# Mutating a nanobody against a HigB family toxin

The nanobody covered a patch of strands, adjoining loops and a short stretch of helix on a type II toxin-antitoxin system HigB family toxin from Marinobacter.

Target sequence: MRLVGRERVSSSNIGDPSAQAWLSVWMSEISEAQWSSPCDLLDHYPSAQDQGNGMFLFSIGDRGLYLEVLISFSQKIACILHISESNES

Starting nanobody: EVQLQASGGGLVQPGGSLRLSCAASGIISRINVMSWYRQAPGKQREVVATILSDGVTDYQDSVEGRFTISRDMAKNTVYLQMNSLKPEDTAVYFCNALSFYRGEQDYWGQGTQVTVSS

Modelled complex:
Amino acid sequence: MRLVGRERVSSSNIGDPSAQAWLSVWMSEISEAQWSSPCDLLDHYPSAQDQGNGMFLFSIGDRGLYLEVLISFSQKIACILHISESNES
Amino acid sequence: EVQLQASGGGLVQPGGSLRLSCAASGIISRINVMSWYRQAPGKQREVVATILSDGVTDYQDSVEGRFTISRDMAKNTVYLQMNSLKPEDTAVYFCNALSFYRGEQDYWGQGTQVTVSS
Repeated sequence: MRLVGRERVSSSNIGDPSAQAWLSVWMSEISEAQWSSPCDLLDHYPSAQDQGNGMFLFSIGDRGLYLEVLISFSQKIACILHISESNES
Repeated sequence: EVQLQASGGGLVQPGGSLRLSCAASGIISRINVMSWYRQAPGKQREVVATILSDGVTDYQDSVEGRFTISRDMAKNTVYLQMNSLKPEDTAVYFCNALSFYRGEQDYWGQGTQVTVSS
């Protein structure tokens, strides 16, 4: 898929090296992905959350951080919107 | 419903410049992504440049540094400034708008021909 907004990851100032490593792998995998549907995405990332209307949340290595991504499977584009914190505690 | 009108194509010599325009009308406040695509004869349509509603941009490697996508919010128009044009940039260029309001919806403009030839 074409990945847009990589600079939002680098500008997020995440100090946790394991979160940065997870994000680096994630960006590589998304860029090479050939997913045609949400089902294909969830087969690869079973813990991803489909929020509806093209919005997906990816849990960043159980760090209480989520990557918010807007995805079009028809155009094969993934747009990084931002990184948010979970308030589930 | 969104309507897109692409314009600005033409014949230009190598090294020249063109500016493409994509005027949007209709319910444009719901558009999340605007992109320029191109299709050369015998090739698949490919994305050239993308701009998000907040101004973040992305470019195909082959055009980065030469092409610039921009948006005029007052005119509801997206531009593609194409500099240092090469013969391999010859294609029909299409603008596309993508909305995720209550499901994914995409809108296409008609193509505009860009020809780079000496």

The target's strands presented hydrophobic Val4, Leu70, Ile77 and Cys79. The site also included two arginines, Arg2 and Arg8, and polar loops carrying Asn53, Ser74 and Gln75. The nanobody's second binding loop, CDR2, faced the arginines, CDR1 lay against Leu70, and CDR3 reached the polar loops. Numbering is sequential along each chain and follows no antibody scheme.

All structures and outcomes here were computed, and none was measured in an experiment. Each design added two nanobody mutations to the running best, initially the starting sequence, and they were kept only if the prediction improved.

## Design 1

Changing phenylalanine 100 to glutamine and glutamate 104 to aspartate, both in CDR3, gave a much poorer predicted binder. Phe100 had rested against the target's Asn53, Gly54 and Leu70 through Ser72, while Glu104 had hydrogen-bonded to target Ser72 and Ser74. The model could not place the variant reliably. Losing the ring and shortening the acid could each have contributed.

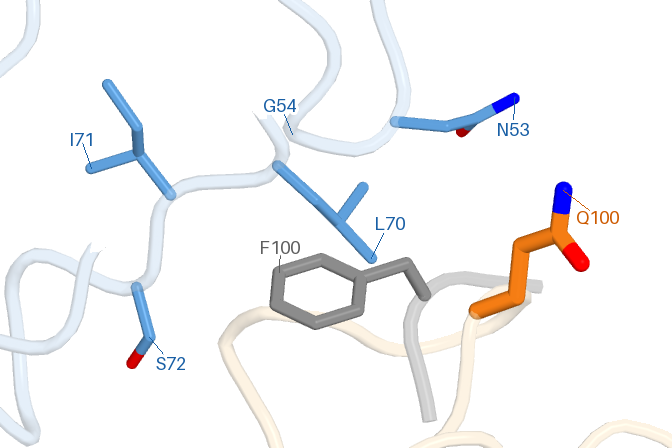
Phenylalanine 100 to glutamine, laid onto the earlier pose, with the old side chain gray, the new one orange and target residues including Asn53 and Leu70 blue. These views use one predicted model apiece and draw its polar contacts as dashes; the discussion ignores those that don't recur across predictions.

## Design 2

With valine 33 to alanine in CDR1 and aspartate 106 to glutamate in CDR3, the nanobody came out far behind in the prediction. Val33 had only grazed target Ile77 and Cys79, as Asp106 had target Gln75. No dependable complex emerged, and such light contacts did not explain so large a drop.

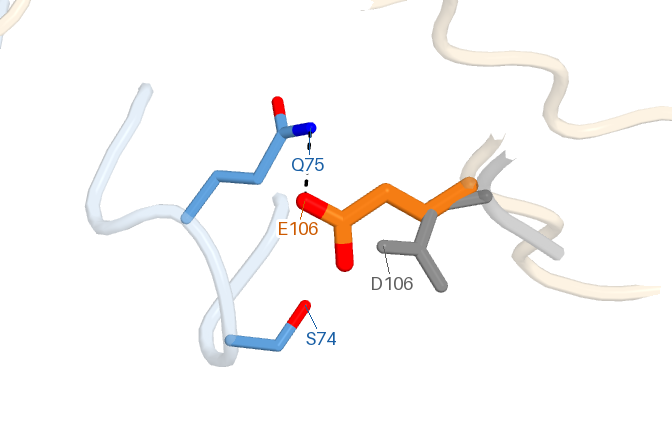
Aspartate 106 to glutamate, beside target Ser74 and Gln75.

## Design 3

Threonine 50 to serine in CDR2, paired with asparagine 96 to glycine in CDR3, was computed to be unfavorable. Thr50 had hydrogen-bonded to target Arg2, and Asn96 to target Gln75. The new arrangement was uncertain. Serine kept a hydroxyl, but glycine removed the amide and may have loosened the base of the loop.

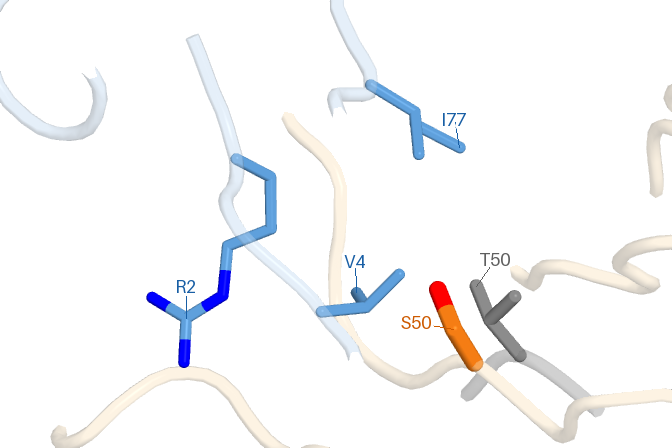
Threonine 50 to serine, with target Arg2, Val4 and Ile77.

## Design 4

Mutating valine 33 to isoleucine in CDR1 and leucine 98 to isoleucine in CDR3 was predicted to boost binding, and this became the running best. One carbon larger than valine, Ile33 settled against target Leu70 and Cys79. Ile98 kept leucine's contact with target Gln75 and added Ser72.

Elsewhere, the nanobody's Glu104 gained hydrogen bonds to the target backbone at Phe73 and Ser74, and its Ile31 replaced Asn32 against target Leu70. A snugger fit over the strands was a plausible cause, though neither mutation was tested alone.

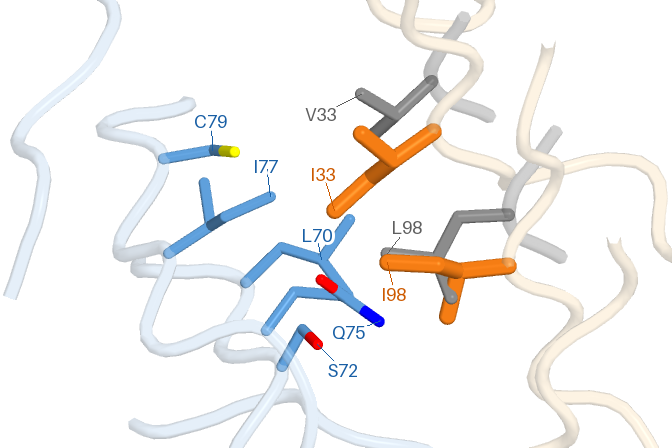
Leucine 98 to isoleucine and valine 33 to isoleucine, with target Leu70, Ser72, Gln75 and Cys79.

## Design 5

In CDR3, glutamate 104 to histidine and aspartate 106 to threonine left the nanobody far less likely to bind, by the model. Glu104 had made a network of hydrogen bonds with target Ser72, Phe73 and Ser74, and Asp106 had bonded to target Gln75. The variant had no trustworthy pose. Carboxylates readily accept hydrogen bonds from hydroxyls and amides, a role the replacements probably filled poorly.

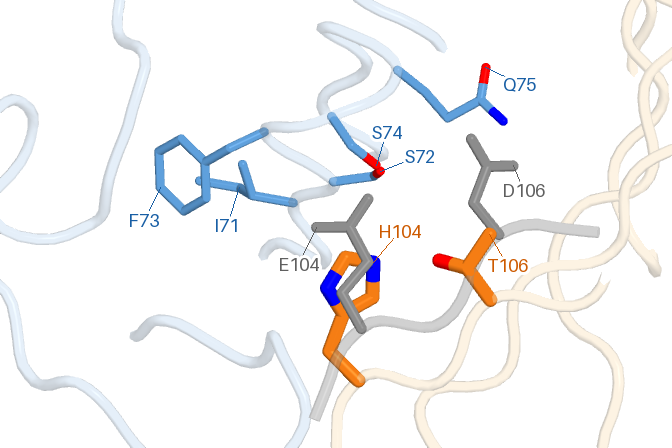
Glutamate 104 to histidine and aspartate 106 to threonine, along target Ile71 through Gln75.

## Design 6

The CDR3 pair phenylalanine 100 to threonine and tyrosine 101 to tryptophan came out behind in the prediction. Thr100 still touched target Leu70 and bonded to the Asn53 backbone, but lost the ring's contacts with Gly54, Ile71 and Ser72. Trp101 leaned on target Asn53, where tyrosine had made no lasting contact, and the nanobody's Arg102 added a backbone hydrogen bond there. These additions apparently did not make up for the ring.

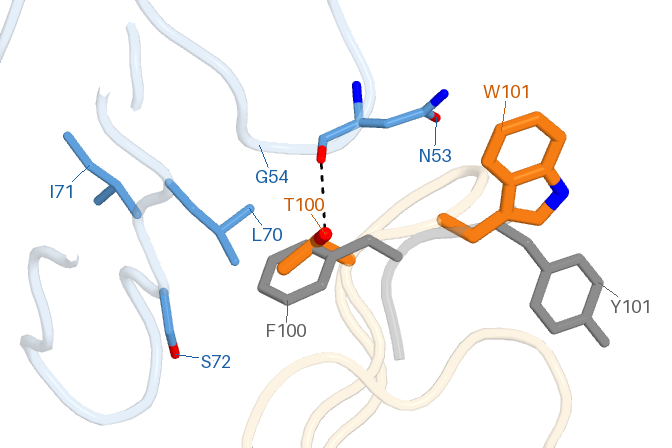
Phenylalanine 100 to threonine and tyrosine 101 to tryptophan, near target Asn53, Gly54 and Leu70.

## Design 7

Asparagine 32 to glutamine in CDR1 and phenylalanine 100 to tyrosine in CDR3 made a better predicted binder, and both were carried forward. Asn32 had lacked a consistent partner, whereas the longer Gln32 reached target Leu70, taking over from the nanobody's Ile31.

Tyr100 kept a ring against target Asn53, Gly54 and Leu70 and hydrogen-bonded to the backbone of Ile71 and Ser72. Tyrosine probably suited this spot because it could both cover the surface and satisfy exposed backbone groups, although the gain belonged to the pair.

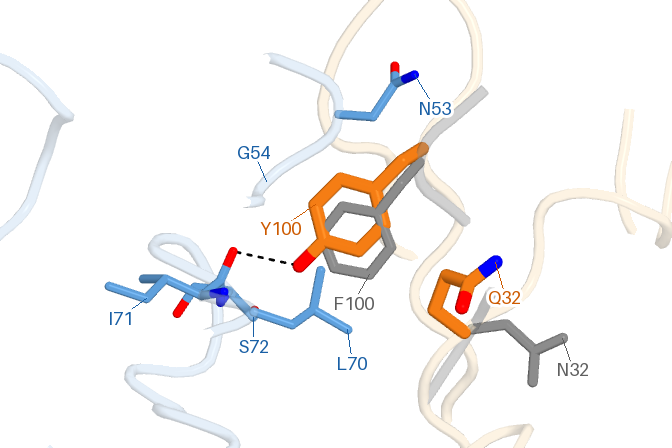
Phenylalanine 100 to tyrosine and asparagine 32 to glutamine, with target Asn53 and Leu70 through Ser72.

## Design 8

Aspartate 58 to tyrosine in CDR2, together with isoleucine 98 to histidine in CDR3, was predicted to diminish binding sharply. Asp58 had formed a salt bridge with target Arg2 and touched Val4, while Ile98 had sat against target Ser72 and Gln75. The model found no convincing placement, perhaps because a charge pair was gone and two rings needed room.

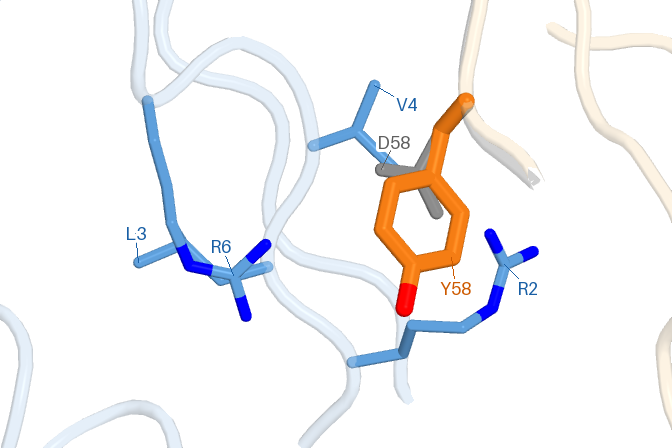
Aspartate 58 to tyrosine, laid onto the earlier pose beside target Arg2 and Val4.

## Design 9

Combining valine 56 to tryptophan in CDR2 with glutamate 104 to tyrosine in CDR3 was computed to be highly unfavorable. Val56 had lain against Arg8 on the target helix, and Glu104 had held target Ser72 through Ser74. The new contacts could not be read with confidence. Tyrosine was unlikely to reproduce the carboxylate's network, and tryptophan may have crowded the helix.

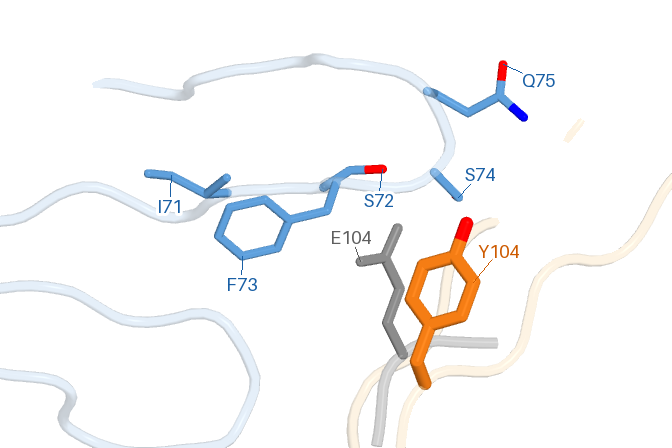
Glutamate 104 to tyrosine, laid onto the earlier pose by target Ser72, Phe73 and Ser74.

## Design 10

Arginine 30 to threonine in CDR1 and tyrosine 100 to threonine in CDR3 put the design far behind in the prediction. Position 30 lost only a glancing contact with target Asn53. Thr100 again touched target Leu70 and bonded to the Asn53 backbone, but gave up tyrosine's contact with Gly54 and its bonds to Ile71 and Ser72. The nanobody's Tyr101 and Arg102 also engaged Asn53, which again seemed a poor exchange for the ring.

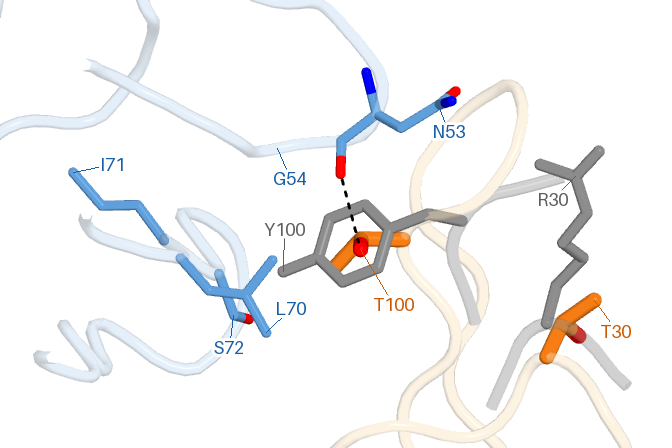
Tyrosine 100 to threonine and arginine 30 to threonine, with target Asn53 and Leu70 through Ser72.

## Design 11

Two CDR2 mutations, serine 53 to arginine and valine 56 to leucine, made the nanobody more likely to bind, by the model, and both joined the running best. Where Val56 had met only target Arg8, Leu56 spanned Val4, Glu7 and Arg8. Its extra reach plausibly covered more nonpolar surface, including the carbon stems of the charged residues. The nanobody's position 53 made no persistent target contact before or after, so any contribution from arginine went unexplained.

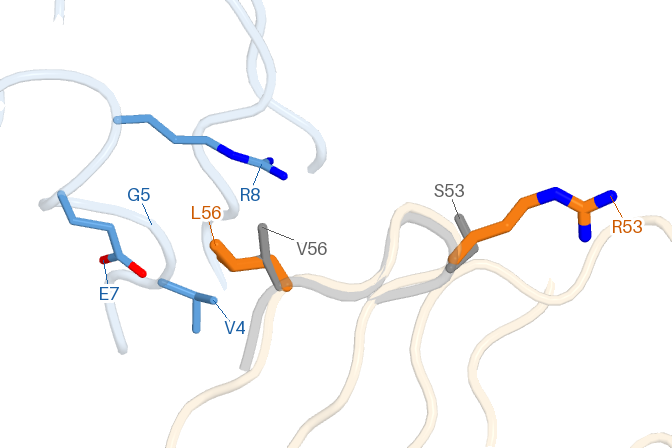
Valine 56 to leucine and serine 53 to arginine, with target Val4, Glu7 and Arg8.

## Design 12

Returning tyrosine 100 to phenylalanine while changing glutamine 105 to arginine, also in CDR3, yielded a poorer predicted binder. Phe100 covered the same target residues but lacked the hydrogen bonds to the Ile71 and Ser72 backbone, and the nanobody's Asp106 lost its packing against target Ser74. Neither residue at 105 engaged the target consistently, which pointed toward the missing hydroxyl without isolating it.

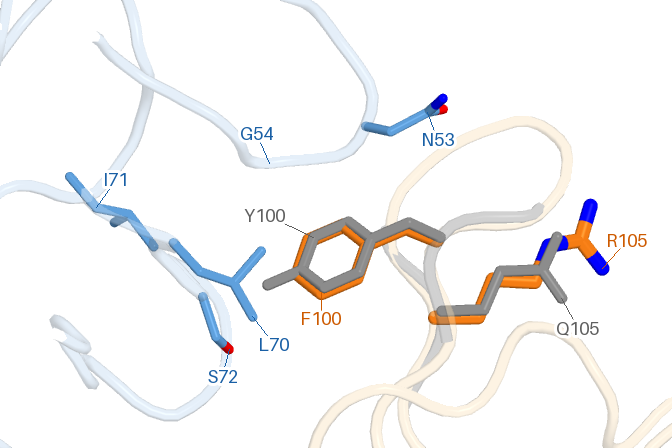
Tyrosine 100 to phenylalanine and glutamine 105 to arginine, with target Leu70, Ile71 and Ser72.

## Design 13

Two reversions, isoleucine 33 to valine and tyrosine 100 to phenylalanine, were predicted to diminish binding greatly. Val33 lost target Cys79 and only brushed Leu70. Phe100 kept target Asn53, Gly54 and Leu70 but not the backbone bonds, and the nanobody's Asp106 again stopped packing against target Ser74. The drop exceeded that of design 12, which shared Phe100, suggesting that Ile33's extra carbon mattered.

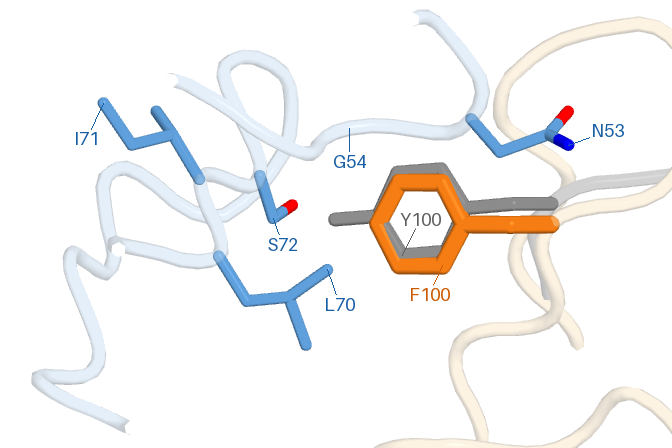
Tyrosine 100 to phenylalanine, beside target Asn53, Gly54 and Leu70.

## Design 14

With threonine 50 to glutamate and leucine 52 to aspartate in CDR2, the model rated the nanobody much less likely to bind. Thr50 had bonded to target Arg2, and Leu52 had covered target Cys79. No reliable pose remained. Despite the nearby target arginines, burying charge against a hydrophobic strand was probably costly, especially from a loop that already held Asp54 and Asp58.

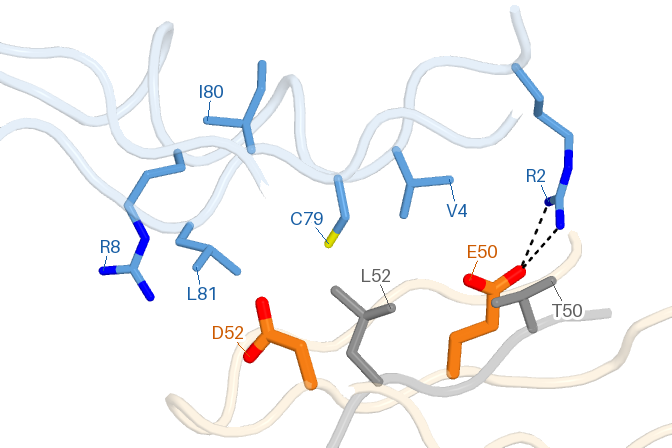
Leucine 52 to aspartate and threonine 50 to glutamate, with target Arg2, Val4, Arg8 and Cys79.

## Design 15

Leucine 52 to tyrosine and threonine 57 to serine, again in CDR2, were computed to be strongly unfavorable. Tyr52 added target Val4 and Ile77 to the Cys79 contact, while Ser57 lost a faint touch on target Glu7. The nanobody's Gln32 gained a bond to the target Asn53 backbone.

However, the nanobody's Ile33 came off Cys79, and its Val47 and Thr50 both lost target Arg2. The larger ring seemed to win contacts at its neighbors' expense.

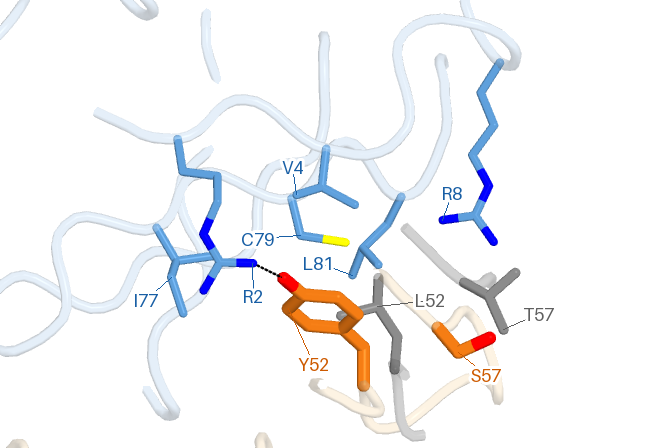
Leucine 52 to tyrosine and threonine 57 to serine, with target Arg2, Val4, Ile77 and Cys79.

## Design 16

Changing tyrosine 100 to valine and glutamate 104 to threonine produced a far poorer predicted binder. Between them, the original CDR3 residues had hydrogen-bonded along the target from Ile71 to Ser74. The short, branched replacements probably could not reach those partners, though the modelled complex was too uncertain to tell.

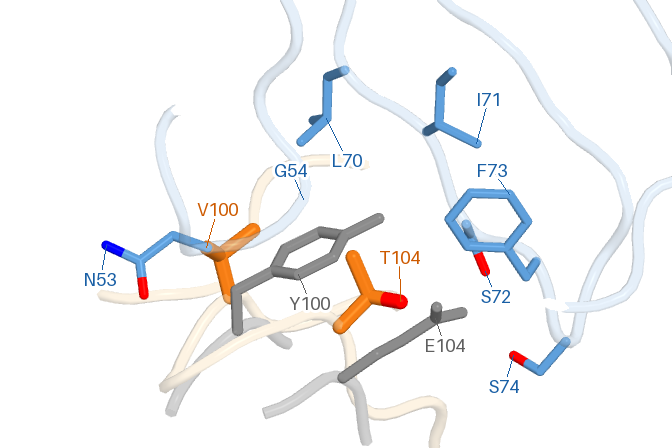
Glutamate 104 to threonine and tyrosine 100 to valine, with target Asn53 and Leu70 through Ser74.

## Design 17

The design carrying isoleucine 98 to threonine and glutamate 104 to tyrosine in CDR3 fell far behind in the prediction. It had no well-defined pose. Threonine offered less nonpolar surface where Ile98 had met target Ser72 and Gln75. As in design 9, losing the carboxylate that held target Ser72 through Ser74 was a likely contributor.

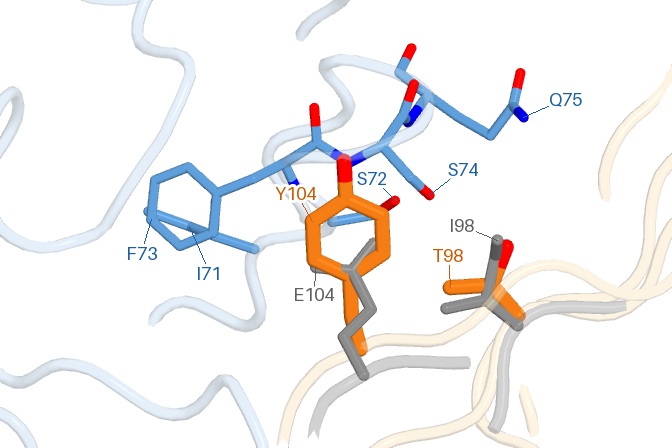
Glutamate 104 to tyrosine and isoleucine 98 to threonine, laid onto the earlier pose by target Ser72 through Gln75.

## Design 18

Leucine 56 to phenylalanine in CDR2 and isoleucine 98 to phenylalanine in CDR3 were predicted to diminish binding severely. Leu56 had fitted against target Val4, Glu7 and Arg8, and Ile98 against target Ser72 and Gln75. The model could not dock the variant with confidence. Both positions stayed hydrophobic, so size or shape was the likelier problem.

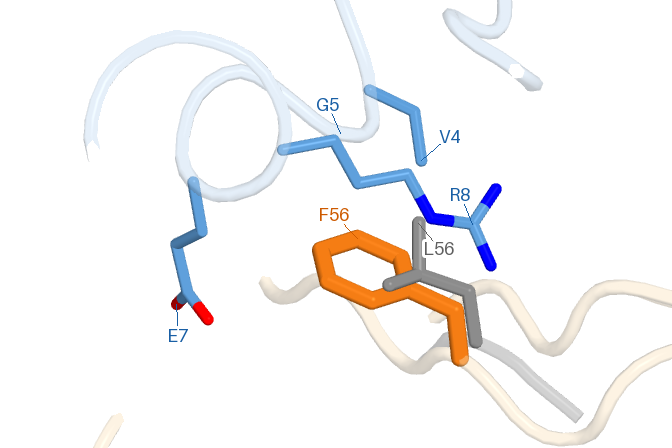
Leucine 56 to phenylalanine, near target Val4, Glu7 and Arg8.

## The overall best design

Design 11 finished as the best, a far better predicted binder than the start, with a confidently modelled interface. It carried Ile33 and Ile98 from design 4, Gln32 and Tyr100 from design 7, and its own Arg53 and Leu56.

Final nanobody: EVQLQASGGGLVQPGGSLRLSCAASGIISRIQIMSWYRQAPGKQREVVATILRDGLTDYQDSVEGRFTISRDMAKNTVYLQMNSLKPEDTAVYFCNAISYYRGEQDYWGQGTQVTVSS

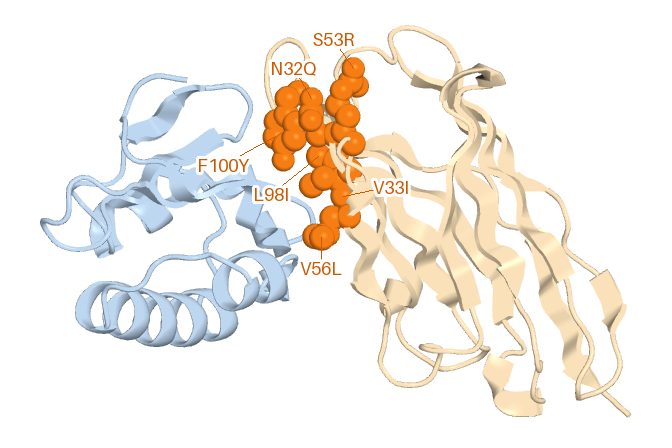
The whole final complex, with the target pale blue, the nanobody pale orange and side chains that differ from the start as orange spheres.

## What this target wants from a binder

In CDR3, the predictions favored an aromatic ring at 100, preferably tyrosine, to cover target Asn53, Gly54 and Leu70 while bonding to the strand backbone. They also favored glutamate at 104 facing target Ser72 through Ser74, with Ile98, Asp106 and framework Tyr37 around target Gln75. Every design that replaced Glu104 fell far behind, although each carried a second mutation.

Over the hydrophobic strands and the helix, the model preferred medium aliphatic side chains: isoleucine at 33 and leucine at 52 and 56, with Gln32 alongside on target Leu70. The best design also retained salt bridges from Asp54 to target Arg8 and from Asp58 to target Arg2, the latter supported by the nanobody's Thr50 and Val47.

Within the limits of paired mutations, the predictions argued against small or nonaromatic residues at 100, new acids at 50 and 52, and rings at 52, 56, 58 or 98. They favored modest changes at the interface, such as an added carbon, a shifted branch or a hydroxyl, that left the existing polar network intact.